How can a small protein grip a helical surface where greasy side chains lie among charged ones? It must cover the nonpolar parts while giving nearby polar groups either a partner or access to water. Here that surface belongs to a HepT-like ribonuclease domain-containing protein from an unclassified Prevotella, and the binder is an 88-residue minibinder. All structures and binding outcomes are computed, and none has been tested by experiment.

Target sequence: MREHSRDHGRLEDILKYAKNVEQIVNGITYEQFVDDIRIYYSVMKNIEVIGEAANMLTRHFRETHTELPWRLIVSMRNVLVHGYAQVSDADLWQTATNDILPLREQVQRYLSDIDWEQWAQGENPYTEIDNAVYKQAIESARRMKAKGYAVEDIVEITGLTNEEIERL

Starting binder: RPPSAMEALIYLLREAEPDLSEEAFAEAFDLIAEYVVAARQFKRETGVDPSVWSVDDFRRFGESQGLPPLSDRQLEVLREFMAELARR

This is the structural model for those sequences.
């Protein structure tokens, strides 16, 4: 199976889980959301799996479809796993009620507008191994930048561009 | 296609330390990178080329820079990686 061919299914998953969030929060209040553990956990889990599906998109897809903030969307996977980031009840509610709708709309446009047969057959300038190395390079560069290393040394070690490093 | 510098370092460290957890691997990777940065700065300041240094040279260098010690396996990874960077 070609790596590009997985992108279609990942977007279908994102659409499905975004629709679930919209359905769950429709017609409820913030107080109902906070007070019902079943609602709260269902919303949290759907947001987490949206982040996971976005993480599984190819680097090529994410770099060529910048209408969505993929870095932010991928970070949504950290809601329940490892306690990686503390998520306030209000932030989760804001994500569910304000941020999911535009995400769903743009994902629907991608699903409608992209010729998925052509996308699956197209050249992928990155392999699955390259995507994993790229993710590690970004994480390593962020740590190196925090330590104040010269950008030229970060470029040499990670293979990232100056612009990529400066945006971290 | 030929591996990037990053791919080469990941490969060398995995081969030398196959049993490290993800966290321990990241810590070892970061420390090796710190040695690389320090050695590259030393070259810029002095003109001395660390790409031909031995494991013992890197050990003494790390001590002189106040860096945490690398294991013998990790020093060999550092030596090989520095030589690899020079070939690029």

Each mutant is made from the incumbent, the best design so far, and compared with it. Mutations always refer to binder residues.

Is predicted binding preserved, improved or reduced following I10Q? Reduced. In the incumbent, I10 of helix 1 lies against the target's V133 and Q136, whereas the mutant cannot be placed reliably. A polar amide is probably a poor substitute for a hydrocarbon beside valine.

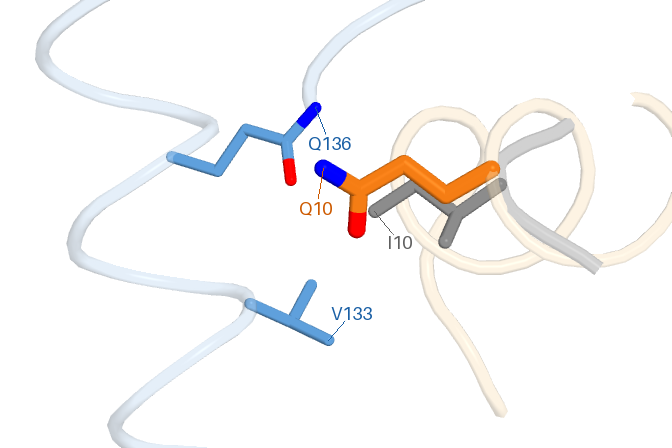
I10Q overlaid on the incumbent's pose near V133 and Q136, with the old side chain gray, the new one orange and target residues blue. Dashes in these pictures mark polar contacts in a single prediction; the text goes by what most predictions agree on, which may be fewer bonds.

Should R1I give tighter, looser or the same binding? About the same, by prediction. The binder's first residue, in a loop, forms a salt bridge with target D130, and isoleucine finds no lasting contact. That ion pair seems dispensable, but a tie leaves the incumbent in place.

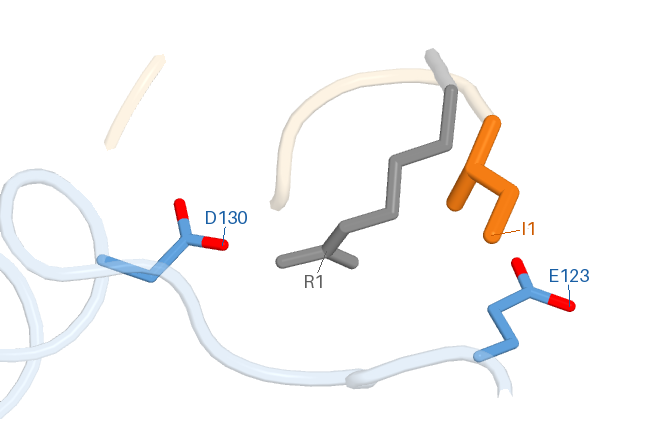
R1I with target E123 and D130.

Does D30P help or hurt predicted binding? It hurts. D30, in helix 2, rests against target R143 and pairs with its charge. With proline, no dependable complex emerges. Proline removes the charge and also lacks the backbone NH a helix needs, so either could be responsible.

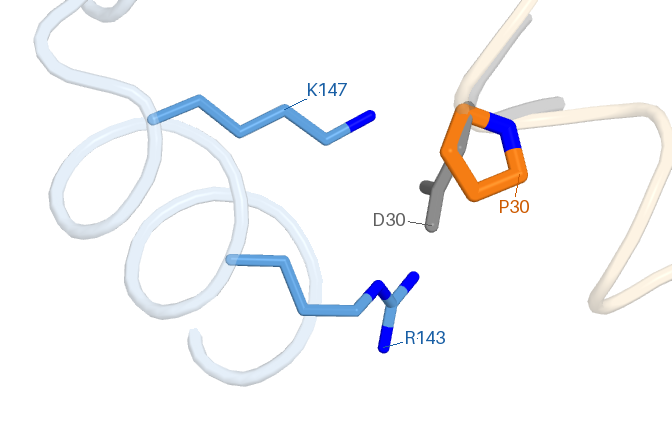
D30P overlaid on the incumbent's pose, with target R143 and K147.

What happens to modelled binding after R40Y? It is reduced. R40 of helix 2 lies along the target's D153 and E156, forming a salt bridge to D153. The mutant's placement is uncertain, plausibly because a neutral ring cannot complement this acidic patch.

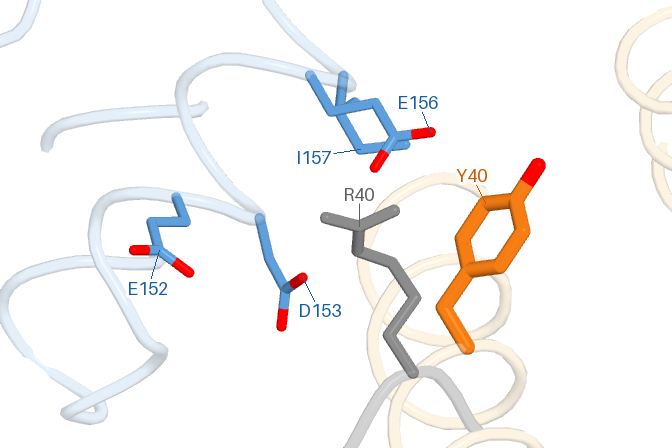
R40Y with target E152, D153, E156 and I157.

What is the predicted verdict on A33P? Looser. A33 only grazes target M144 and I157, yet the mutant has no trustworthy binding position. With so little contact to lose, distortion of helix 2 is the likelier cause.

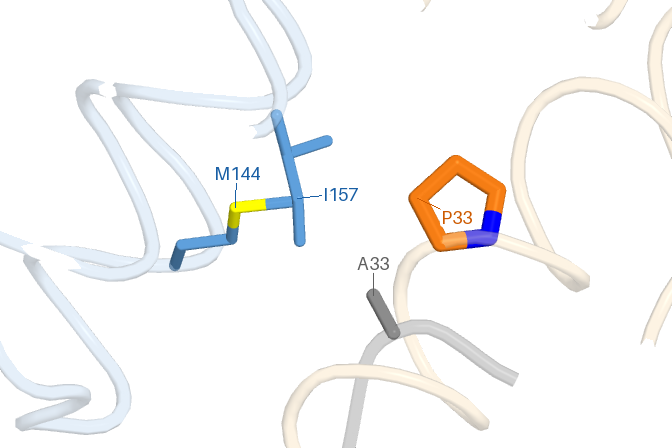
A33P with target M144 and I157.

Is R44N expected to help or hurt? Hurt. R44, farther along helix 2, forms salt bridges with target E152 and D153. Asparagine is shorter and uncharged, which may be why the mutant cannot be docked with any certainty.

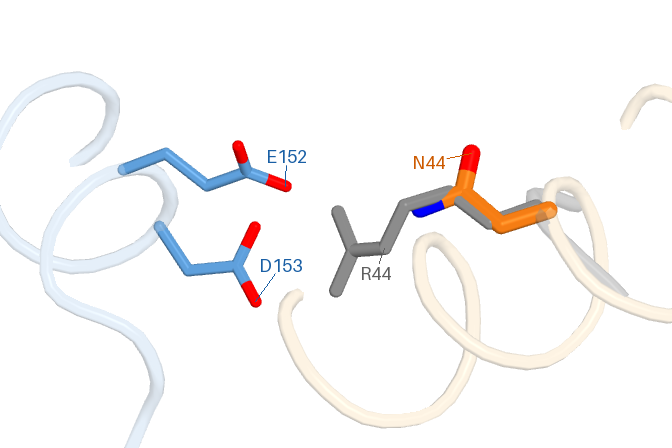
R44N overlaid on the incumbent's pose, with target E152 and D153.

Does E7F preserve, improve or reduce predicted binding? It improves it greatly. E7 of helix 1 touches target V133 but holds a negative charge near target D130. F7 instead nestles against V133, Y134 and A137, probably relieving repulsion while covering nonpolar surface.

The binder also repositions. Its I10 reaches target A137, and its Y11 meets V133 and hydrogen-bonds to D130. Meanwhile the R1 salt bridge disappears, and binder M6 leaves V133 and Q136. This mutant becomes the incumbent.

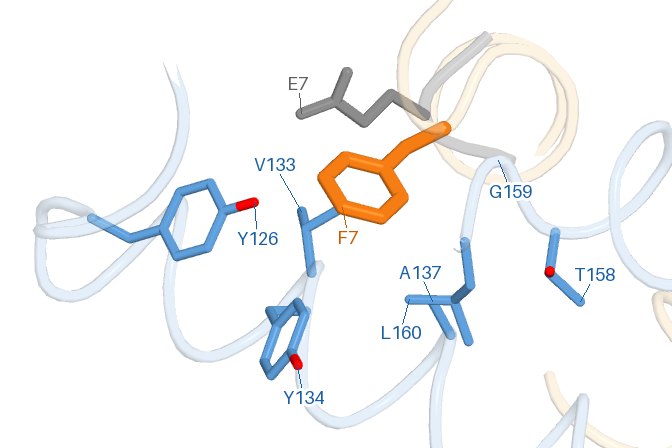
E7F, with the earlier binder overlaid on the mutant's pose, near target V133, Y134, A137 and their neighbours.

Does A26V make modelled binding tighter, looser or the same? Much looser. A26 of helix 2 just brushes target R143, and the valine mutant has no reliable placement. The contacts explain little, though a branched side chain could crowd this spot or destabilize the helix.

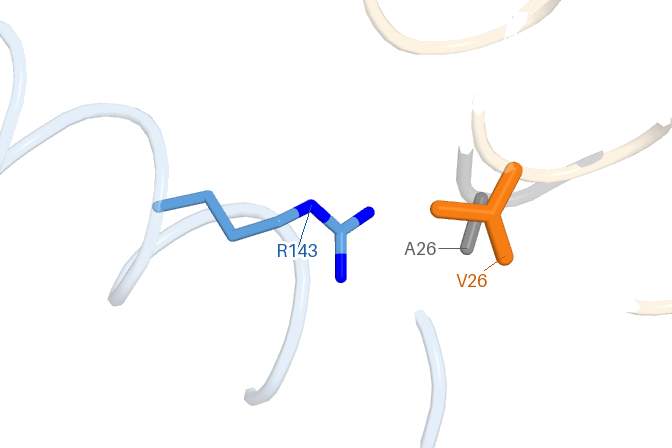
A26V with target R143.

In the prediction, does F29M help or hurt? It hurts badly. F29 of helix 2 sits against target S140 and I157, while methionine merely skims Q136 and S140. The binder moves: its M6 gains V133, A137 and I157, but F7 and I10 lose A137, and Y11 loses its hydrogen bond to D130. The broad, rigid ring appears to brace the interface in a way that a flexible chain cannot.

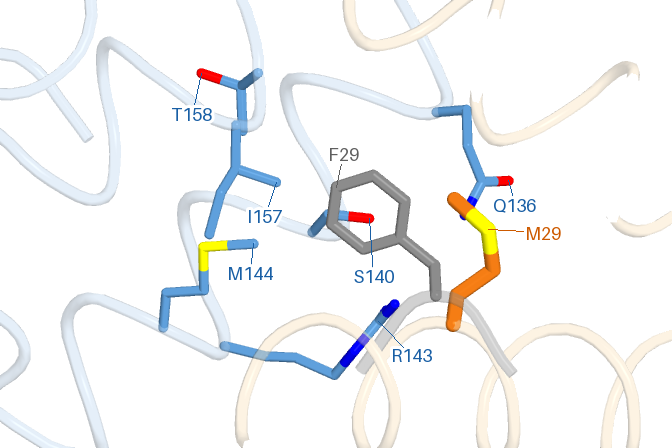
F29M with target Q136, S140, I157 and nearby residues.

How does predicted binding respond to F25W? It improves. Both rings lie against target Q136 from helix 2, and in the mutant, binder R14 gains contact with target V133. The larger indole may fill the space better and help seat helix 1. F25W joins E7F in the incumbent.

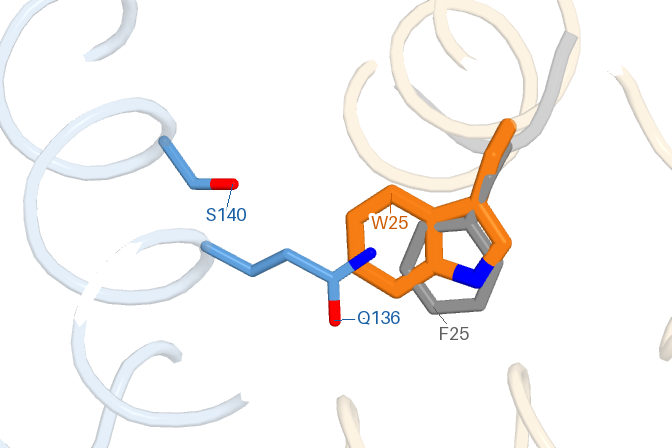
F25W with target Q136 and S140.

Tighter, looser or the same: what is predicted for I10E? Much looser. I10 now spans target V133, Q136 and A137, but glutamate keeps only V133. As the binder shifts, its M6 picks up Q136, A137 and T158, while F7 loses Y134, A137 and G159. Together with I10Q, this suggests that a polar group, charged or not, is costly here.

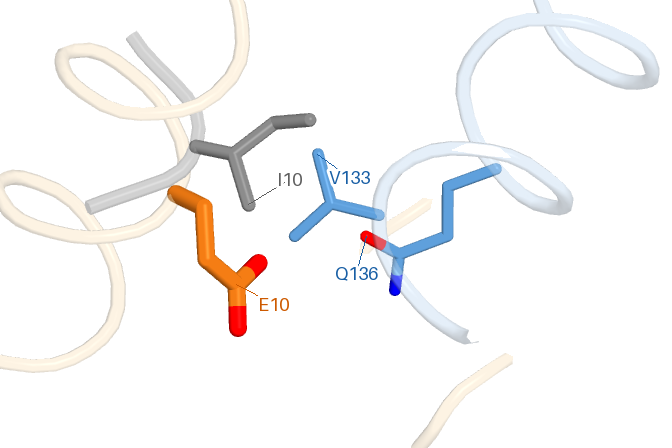
I10E, with the incumbent overlaid on the mutant's pose, near target V133 and Q136.

Does R14P help or hurt the modelled interaction? It hurts severely. R14 of helix 1 leans on target V133 and hydrogen-bonds to Q136, whereas proline holds no persistent contact. In the altered arrangement, binder R44 gains a salt bridge to D153, but F7 loses Y134 and G159, and I10 loses Q136. Helix strain may compound the loss of arginine's contacts.

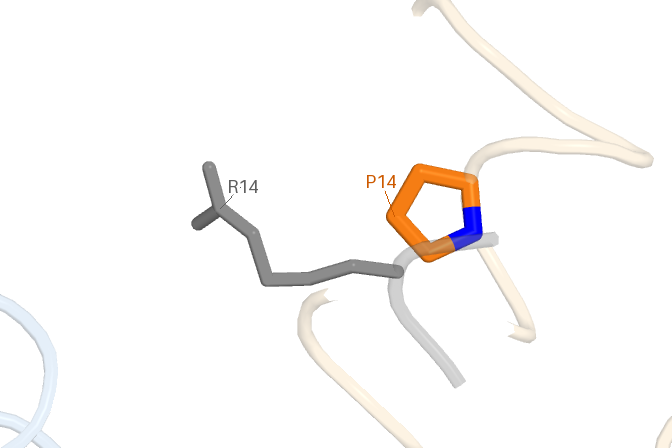
R14P, with the incumbent overlaid on the mutant's pose and no target residue near enough to draw.

Is binding expected to be preserved, improved or reduced by R14Y? Greatly reduced. Arginine's contacts with target V133 and Q136 give way to a complex that cannot be modelled convincingly. Since tyrosine also fares poorly, proline's backbone effect is unlikely to be the whole story. The position seems to favor a long, flexible chain with a hydrogen-bonding tip.

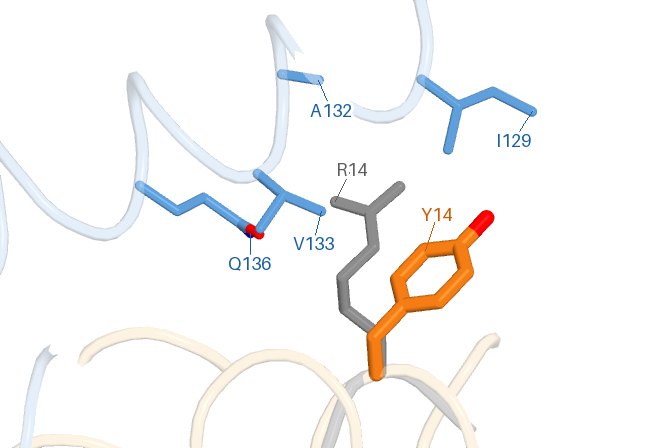
R14Y overlaid on the incumbent's pose, with target I129, A132, V133 and Q136.

What verdict does the prediction give on R1N? About the same. R1 no longer engages the target consistently, and neither does asparagine. Binder M6 gains a contact with target R59 without evident benefit, so the incumbent stays.

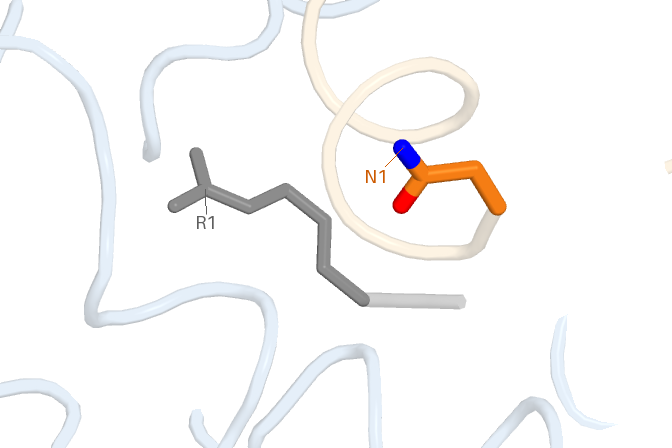
R1N, with the incumbent overlaid on the mutant's pose and no target residue near enough to draw.

Does R88Q help or hurt predicted binding? Neither. The binder's terminal R88 forms a salt bridge with target E156 and a hydrogen bond to its backbone, while glutamine makes only a glancing contact. Bonds from a loose chain end may be worth little, and the arginine is kept.

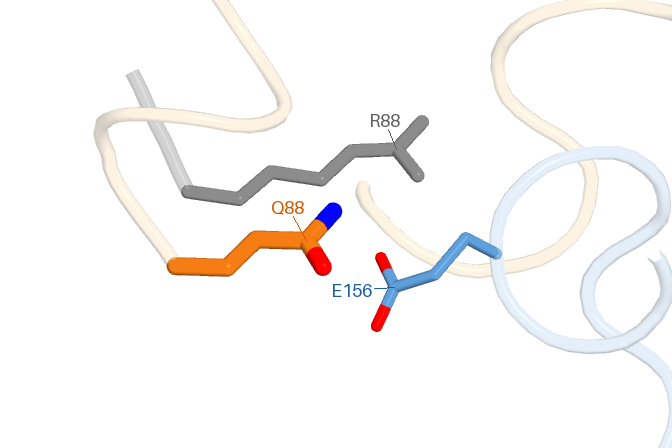
R88Q with target E156.

Is modelled binding preserved, improved or reduced following R1D? Improved. Neither arginine nor aspartate stays in touch with the target. Elsewhere, binder E22 no longer sits near the like-charged target E139, which could help, but binder F7 loses Y134 and R40 stops lying against E156. The contacts do not clearly explain the gain. R1D is carried forward.

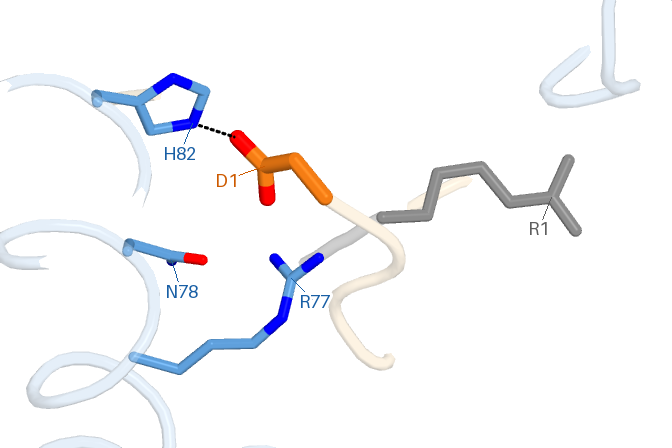
R1D, with the incumbent overlaid on the mutant's pose, near target R77, N78 and H82.

The best design overall is R1D+E7F+F25W, predicted with a confident interface and far better binding than the start.

Final binder: DPPSAMFALIYLLREAEPDLSEEAWAEAFDLIAEYVVAARQFKRETGVDPSVWSVDDFRRFGESQGLPPLSDRQLEVLREFMAELARR

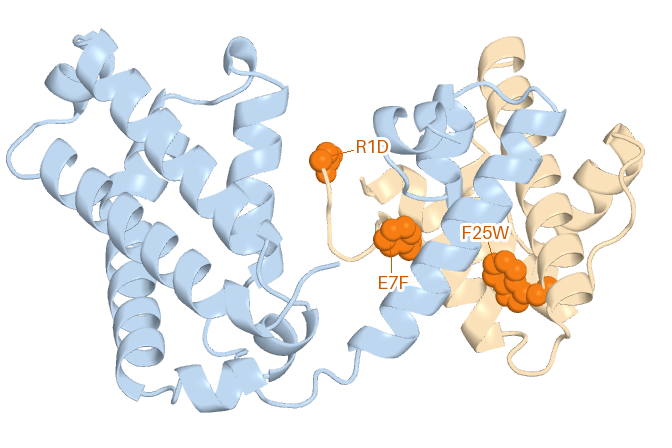
The final complex, with the target pale blue, the binder pale orange and side chains that differ from the start as orange spheres.

What, then, do the predictions favor against this target? Around target V133, Q136 and A137, they favor an aromatic ring at binder position 7, a nonpolar side chain at 10, arginine at 14 and tryptophan at 25. Binder Y11 adds a hydrogen bond to D130. Target I157 gathers another nonpolar cluster, in which binder F29 is preferred over methionine and is joined by A33 and by the untested V36 and F81.

Beside these patches, the predictions favor complementary charges: binder D30 facing target R143 and K147, and binder R40 facing E152 and D153. Arginine at 44 is preferred in the starting design, although its salt bridges are absent from the final model. The chain ends are more tolerant, with an unexplained preference for aspartate at position 1.

The predictions discourage glutamate at binder position 7, polar residues at 10, valine at 26, tyrosine at 14 or 40, and proline within the contacting helices.